A cysteine sits at the very end of a helix on this target, with a leucine beside it and a glycine leading off into a loop. The protein is an anti-anti-sigma factor from Saccharothrix, or possibly one domain of it, and the design facing it is an 87-residue minibinder. Every structure and binding effect described here comes from computation, not from experiment.

The target sequence is: MNGVPEQHSPLSTRCRCEVRQGNARACIAVTGEIDLSNAEELARVVVDALRVHRPQRLRLDLDGVTFLGAAGARALLQGRIEADREGCALEIGSAGTRVEKVLALCGVRADPLPSGVRSGSV

The binder starts as: QFYFLVRPLIGVKISTDGEVFPGDPNMTPEEVIKDPKNIKKNLDKKVLKKLKKIAKKYKAKKLVVEVFFKDENGELQVYEIEVDKNQ

This is the structural model for those sequences.
């Protein structure tokens, strides 16, 4: 380890998939800081897990996340959209107080149906 | 309503808490993004004092500012600005 990298937050993920009662369930544990520099990587990790495991449920554990910017929250919203398209129930686990504030302000904890769209797709 | 999420940029990877502030309702996020000096004008003096303390504590020369808001379609927009500190 000789060079000091530019400001680039490390992101570490671990994905596990288990089958219970015939249903595939996956969990991604996320560790580190998530900002604009690595938010796309988080989105890709979510999409890859959906494609590889085809789970009925996917949980993202954010216990190890020390910083979440709005770019990270946007990546989670994108992952939720993709999970919905795949018929997967995406659950965002609890996080530290400041991360929860960002999640709330960005609408990650909000109703998934947008208010400007009638019920059902037209 | 738009928001700022501000933290010091310190070059070494250290876990840091960001501070979130609401944007001035009399400004648009586009005005702020076009001219980063408007970020300081958009923050009240108590917030600026906090940011100066944080920058001093971590010996930071720059701040990283996320500007985020939901657009007219309800989609989350996020922009990132580095702001040099010469104060």
């Amino acid at each position: 380890m000789n060079g000091v990298p530019e400001q680039h937050s490390p992101l570490s993920t671990r994905c596990r998939c288990e089958v219970r009662q015939g249903n595939a369930r996956a969990c991604i544990a996320v560790t580190g800081e998530i900002d604009l520099s690595n938010a796309e990587e988080l989105a890709r990790v979510v999409v890859d897990a959906l494609r590889v495991h085809r789970p009925q449920r996917l949980r993202l554990d954010l216990d190890g996340v020390t910083f979440l910017g709005a770019a990270g929250a946007r990546a989670l919203l994108q992952g939720r959209i993709e999970a919905d398209r795949e018929g997967c129930a995406l659950e965002i686990g609890s996080a530290g107080t400041r991360v929860e504030k960002v999640l709330a302000l960005c609408g990650v904890r909000a109703d998934p149906l947008p208010s400007g769209v009638r019920s059902g797709s037209v | 309503q738009f928001y700022f999420l501000v933290r010091p940029l310190i070059g070494v990877k250290i876990s840091t808490d960001g501070e979130v502030f609401p944007g001035d309702p009399n400004m648009t996020p586009e005005e702020v993004i076009k001219d980063p000096k408007n970020i300081k004008k958009n923050l009240d003096k108590k917030v600026l004092k906090k940011l100066k303390k944080i920058a001093k504590k971590y010996k930071a020369k720059k701040l990283v500012v996320e500007v985020f808001f939901k657009d007219e379609n309800g989609e989350l927009q996020v922009y990132e600005i580095e702001v040099d500190k010469n104060q």

The binder presents a set of strands to the target's helices, including the one ending at Cys106, and to nearby loops. Each variant carries replacements in the binder and is compared with the reference, the best design up to that point.

What happens with K13Y and E66K together? Binder Lys13 only grazes target Ser9, while binder Glu66 rests against target Gly69 and Ala70 and hydrogen bonds to the backbone of Ala70 and Ala71. Predicted binding is much weaker, and no reliable bound arrangement emerges. Those alanines begin a helix, where exposed backbone NH groups welcome a carboxylate. Lysine cannot accept their hydrogen bonds, a plausible cause, though Tyr13 may contribute.

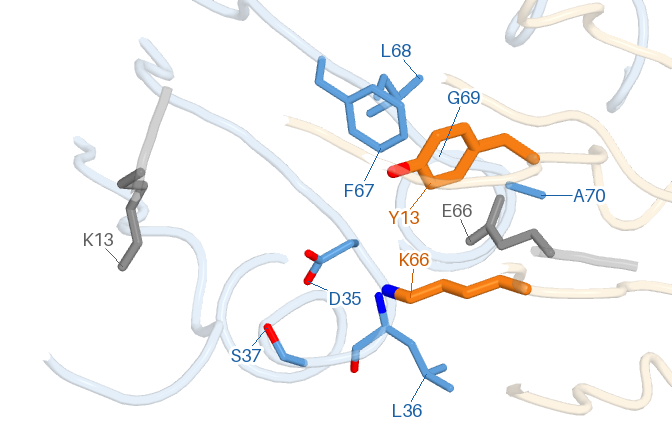
E66K and K13Y overlaid on the earlier pose near target Gly69 and Ala70, with old side chains gray, new ones orange and target residues blue. Dashes in these pictures mark polar contacts in a single prediction; the description keeps to bonds found in a majority of the models.

How does K70F fare? The binder's Lys70 makes only glancing contact with target Cys106 and Gly107. Predicted binding is essentially unchanged, so the starting design remains the reference. The new ring settles against Cys106, but binder Leu76 loses touch with target Ala73, and the two effects may cancel.

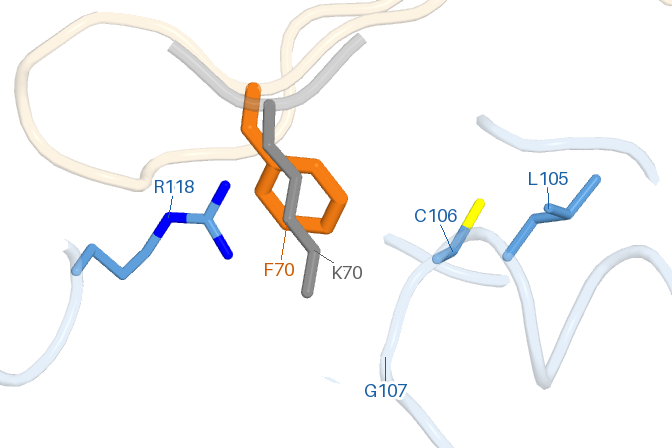
K70F beside target Leu105, Cys106 and Gly107.

What about F68S, two residues back along the strand? Binder Phe68 lies against target Ala70, Leu105 and Cys106. The replacement is predicted to destabilize the complex severely, leaving the binder without a dependable placement. A small polar serine presumably cannot cover the nonpolar patch that the ring spans between two helices.

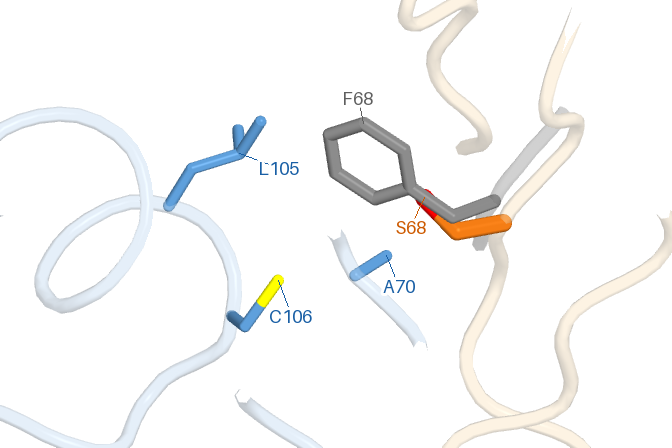
F68S with target Ala70, Leu105 and Cys106.

What does L5F do? In the binder's first strand, Leu5 contacts target Phe67 and Gly69. Predicted affinity decreases. Phenylalanine keeps both partners and also reaches target Val102, so the contacts alone do not explain the loss. The rigid ring may simply fit less comfortably than leucine.

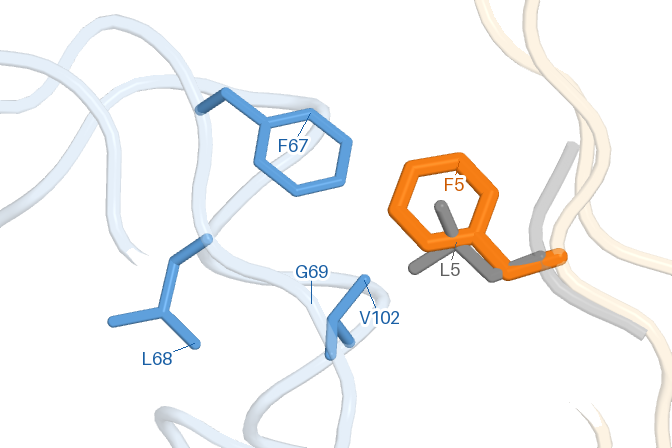
L5F near target Phe67, Gly69 and Val102, with the old binder overlaid on the new pose.

How does the complex respond to L9F with E66A? Binder Leu9 has no consistent target partner, and Glu66 is the glutamate at the start of the target helix. Predicted binding is greatly reduced, and the binding mode becomes uncertain. Alanine removes the hydrogen bonds without adding bulk or positive charge, which suggests that the carboxylate itself matters, although L9F could share the blame.

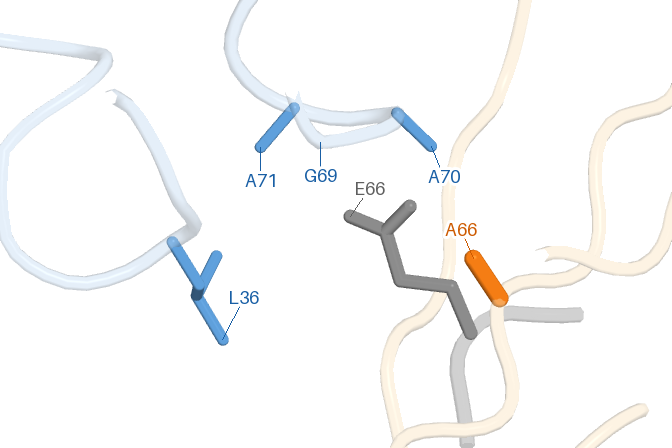
E66A facing target Gly69, Ala70 and Ala71.

What comes of L9Q plus S15Q? Binder Leu9 stays clear of the target, and binder Ser15 just brushes target Glu33. Predicted binding is stronger, and this variant becomes the reference. Neither glutamine makes a lasting target contact, and the salt bridge from binder Asp17 to target Arg98 drops out, so the interface offers no evident explanation.

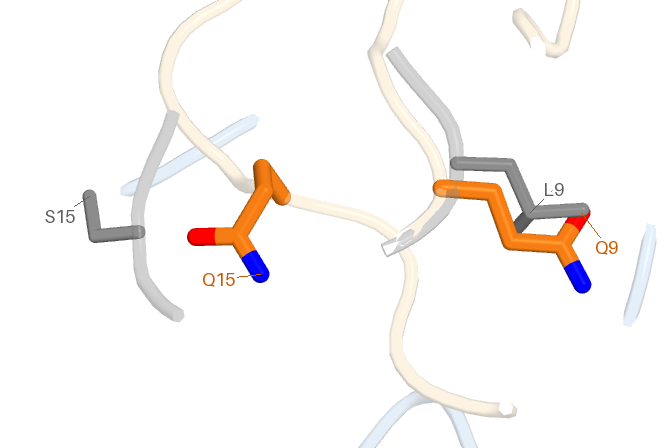
L9Q and S15Q, with the old binder overlaid on the new pose and no target residue close enough to draw.

And if Q15S puts the serine back? The reference's Gln15 has no regular partner on the target. Predicted affinity increases, making this the new reference, although the serine finds no regular partner either. The design now differs from the start only by L9Q, which isolates that replacement as favorable. Glutamine may suit the binder's own surface or fold better than leucine, but the contacts do not say.

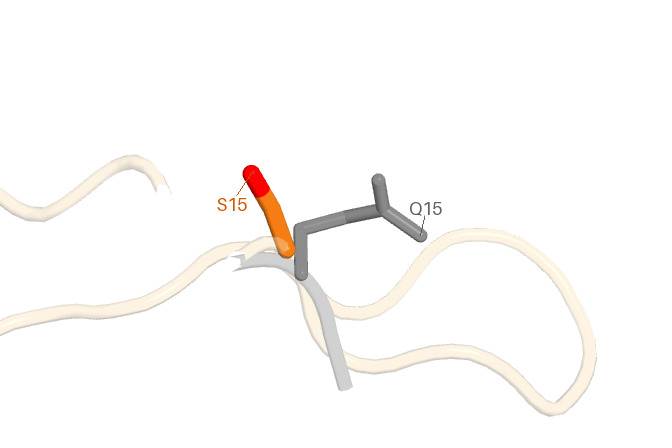
Q15S, with no target residue near enough to show.

Where does L76K lead? Binder Leu76 nestles among target Ala73, Arg74, Leu77 and Cys106. Predicted binding falls sharply, and the model no longer places the binder with confidence. Lysine would bring a positive charge into largely nonpolar surroundings next to an arginine, which is probably costly on both counts.

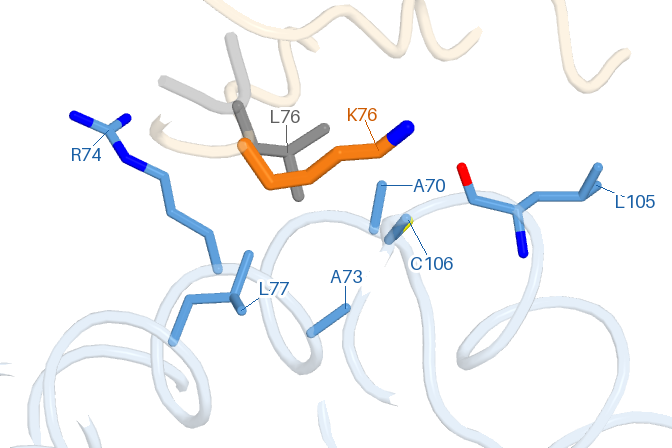
L76K overlaid on the earlier pose among target Ala73, Arg74, Leu77 and Cys106.

How does L76W compare, in place of that same leucine? It is predicted to destabilize the complex, though less drastically than lysine. Tryptophan touches target Arg74 and Cys106, with hydrogen bonds from its backbone to Arg74 and to the backbone of Cys106, but it gives up Ala73 and Leu77. Binder Glu66 also loses its bond to target Ala71, and binder Phe68 its contact with target Leu105. The large ring appears to disturb its neighbors' fit.

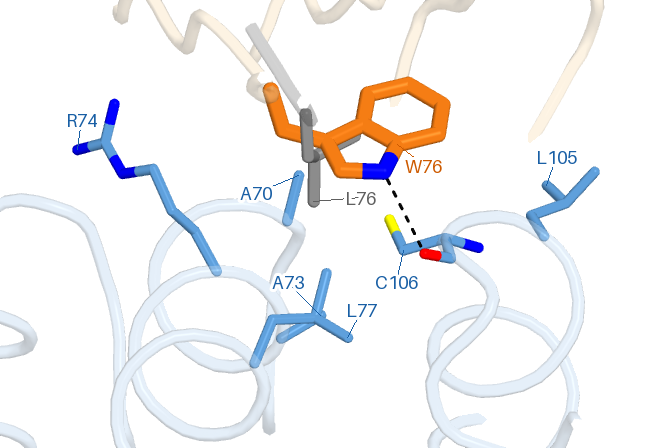
L76W with target Arg74, Leu77 and Cys106.

What is the effect of E66R alone? It replaces the binder glutamate that hydrogen bonds to the backbone of target Ala70 and Ala71. Predicted affinity decreases steeply, with no trustworthy pose remaining. This time the loss belongs to position 66 alone. Arginine is a positively charged hydrogen bond donor, likely a poor match for the partially positive start of a helix.

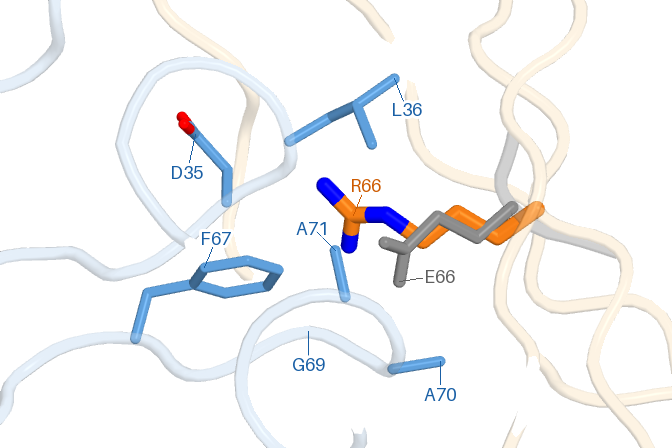
E66R overlaid on the earlier pose near target Gly69, Ala70 and Ala71.

What if E66I accompanies K70F? Binder Glu66 caps the target helix, and binder Lys70 skims target Cys106 and Gly107. Predicted binding is far weaker, and the binder's position is unresolved. Since K70F made little difference earlier, suspicion falls on isoleucine, which offers nothing for backbone NH groups to bond with.

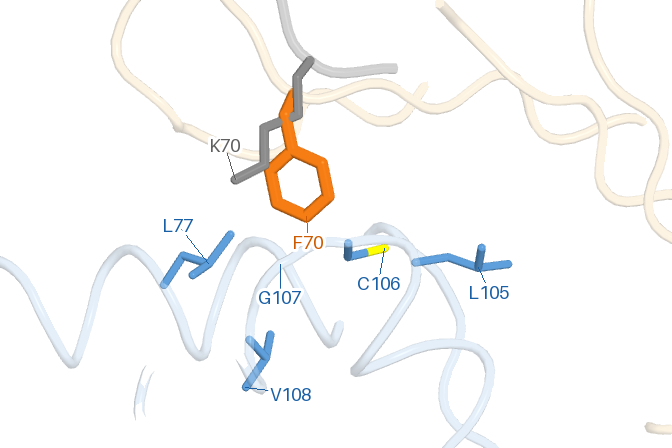
K70F overlaid on the earlier pose beside target Leu105, Cys106 and Gly107.

How do F68L and V78I behave as a pair? Binder Phe68 covers target Ala70, Leu105 and Cys106, while binder Val78 meets target Ala70, Ala71 and Arg74. Together the replacements are predicted to destabilize the complex greatly, and no convincing pose is found. Both are nonpolar, so shape may matter as much as greasiness here. Either the lost ring or the larger isoleucine could be responsible.

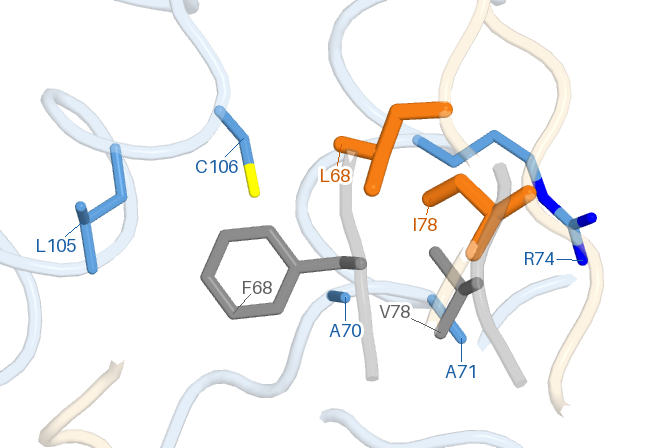
F68L and V78I with target Ala70, Ala71, Arg74, Leu105 and Cys106.

What follows from E66S with V78M? Binder Glu66 and Val78 both lean on target Ala70, and the glutamate also bonds to the backbone there. Predicted binding is heavily reduced, with no settled binding geometry. Serine can accept a hydrogen bond but lacks glutamate's reach and charge, and methionine may crowd the helix. The two effects cannot be separated.

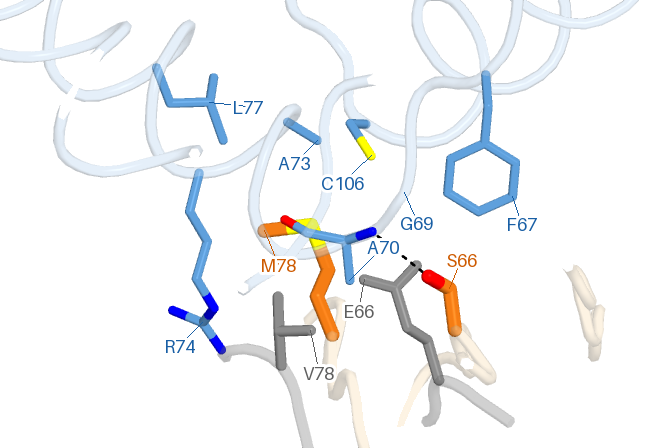
E66S and V78M near target Gly69, Ala70 and Arg74.

What about T16I and K40E? In the reference, binder Thr16 lies against target Glu33 and Phe67, while Lys40, in a binder helix, has no sustained target contact. Predicted affinity drops a long way, and the pose becomes unreliable. Isoleucine may sit badly beside the acidic Glu33, or the charge reversal may unsettle the binder itself, but the cause remains open.

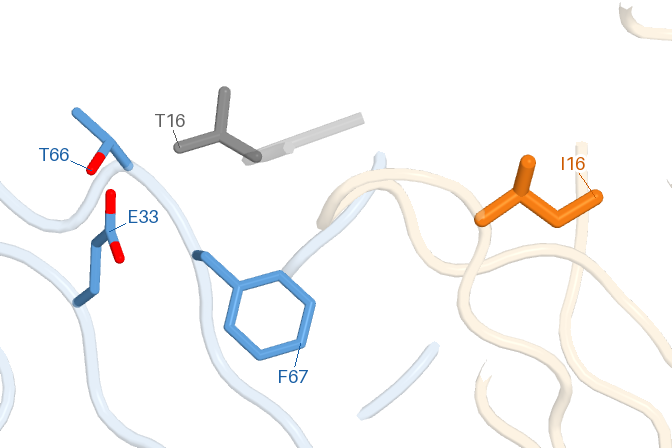
T16I overlaid on the earlier pose with target Glu33, Thr66 and Phe67.

How do R7M and D17R play out? Binder Arg7 forms salt bridges with target Glu33 and Asp35 and lies on Phe67. Binder Asp17, in the current reference, again pairs with target Arg98. Predicted binding is much weaker. Methionine keeps only the Phe67 contact, the new Arg17 sits near the like charge of Arg98, and binder Val20 loses contact with target Lys101. Spoiled charge pairing is the likely reason, though each replacement's share is unknown.

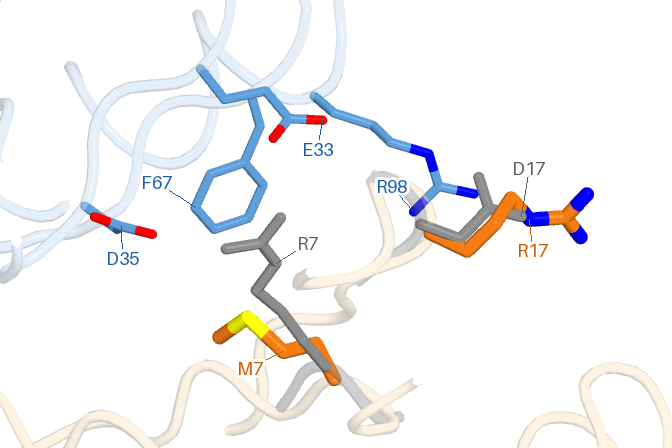
R7M and D17R with target Glu33, Asp35, Phe67 and Arg98.

What happens when F68Q joins L76M? Binder Phe68 and Leu76 both touch target Cys106, with the former also on Leu105 and the latter on Leu77. The pair is predicted to destabilize the complex badly, and no credible pose results. A polar glutamine on this nonpolar patch would echo the serine result, but methionine's part is untested.

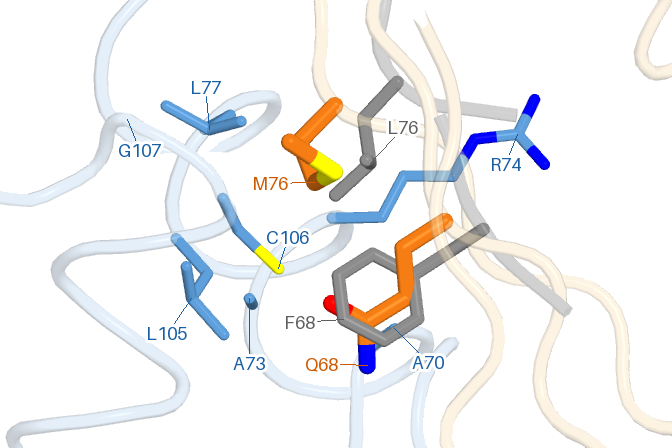
F68Q and L76M overlaid on the earlier pose near target Leu77, Leu105 and Cys106.

What do D17E and E80K bring? Binder Asp17 makes the salt bridge to target Arg98, and binder Glu80 rests on target Leu36. Predicted binding is reduced. Glu17 keeps the charge yet hardly reaches Arg98, while Lys80 stays on Leu36 and binder Val78 gains contact with it. The salt bridge may depend on side chain length, although the charge reversal at 80 could also count.

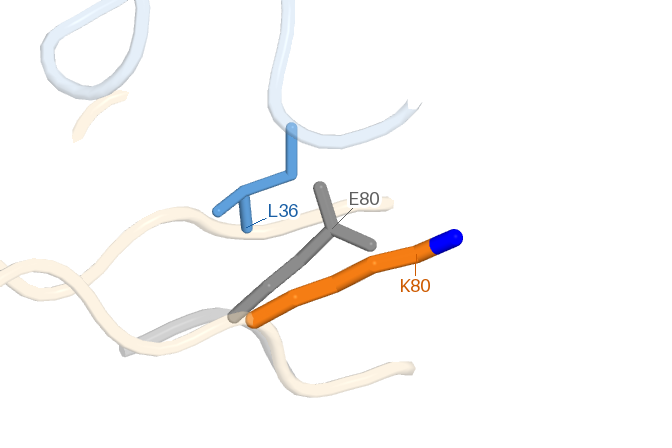
E80K beside target Leu36.

How does T16H fare alongside E66Y? Binder Thr16 touches target Glu33 and Phe67, and binder Glu66 holds the backbone of target Ala70 and Ala71. Predicted affinity decreases markedly, leaving no well-defined complex. A bulky, uncharged tyrosine is probably a poor helix cap, in keeping with the other replacements at 66, though histidine may add to the loss.

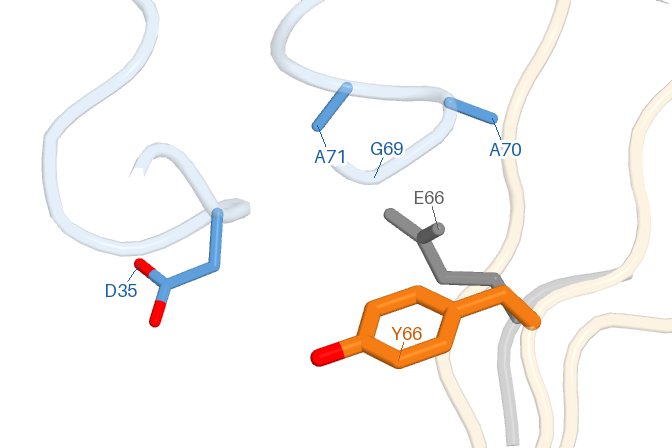
E66Y overlaid on the earlier pose near target Gly69, Ala70 and Ala71.

What is the result of D24K with K70F? Binder Asp24 lies in a loop with no stable target contact, and binder Lys70 lightly touches target Cys106 and Gly107. Predicted binding is improved, and the variant becomes the reference. Binder Phe70 now contacts target Val117 as well as Cys106, Lys24 finds no steady partner, and binder Leu76 again lets go of target Ala73. The added nonpolar contact may help, but K70F alone was neutral in the starting design, so neither replacement can take sole credit.

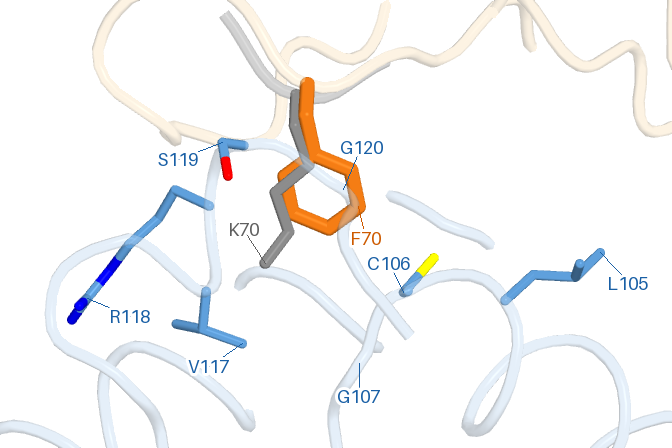
K70F near target Cys106, Val117 and Arg118, with the old binder overlaid on the new pose.

That variant is the best overall. It carries L9Q, D24K and K70F, its interface is modelled with confidence, and its predicted binding is far stronger than that of the starting design.

The final sequence is: QFYFLVRPQIGVKISTDGEVFPGKPNMTPEEVIKDPKNIKKNLDKKVLKKLKKIAKKYKAKKLVVEVFFFDENGELQVYEIEVDKNQ

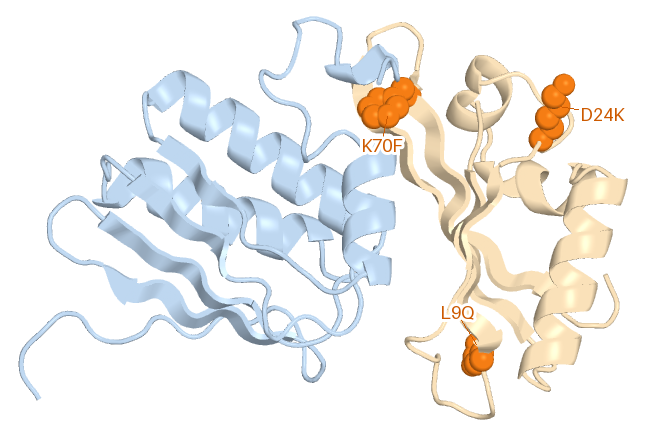
The whole final complex, with the target pale blue, the binder pale orange and side chains that differ from the start as orange spheres.

So what does this target want from a binder? The predictions favor a glutamate at binder position 66, capping the helix that begins at target Ala70. Every variant lacking it has much weaker predicted binding, though only arginine is tested alone. They also favor closely fitted nonpolar side chains: Phe68 over target Leu105 and Cys106, Leu76 against target Arg74, Leu77 and Cys106, and Leu5 on target Phe67 and Gly69. Binder Tyr3 and Val20 also cover target Leu105, but are never varied.

Around that core, the predictions favor binder Arg7 facing target Glu33 and Asp35, and binder Asp17 facing target Arg98, along with the binder's Thr16 and Val78, although the evidence for these comes from paired replacements. The preferred design also has a polar glutamine at 9, away from the interface, and Phe70 together with Lys24.

The changes to avoid, by these predictions, are removing the helix cap, putting polar or charged groups at 68 or 76, setting like charges face to face, and forcing larger rings in at 5 or 76, where new contacts come with weaker predicted binding.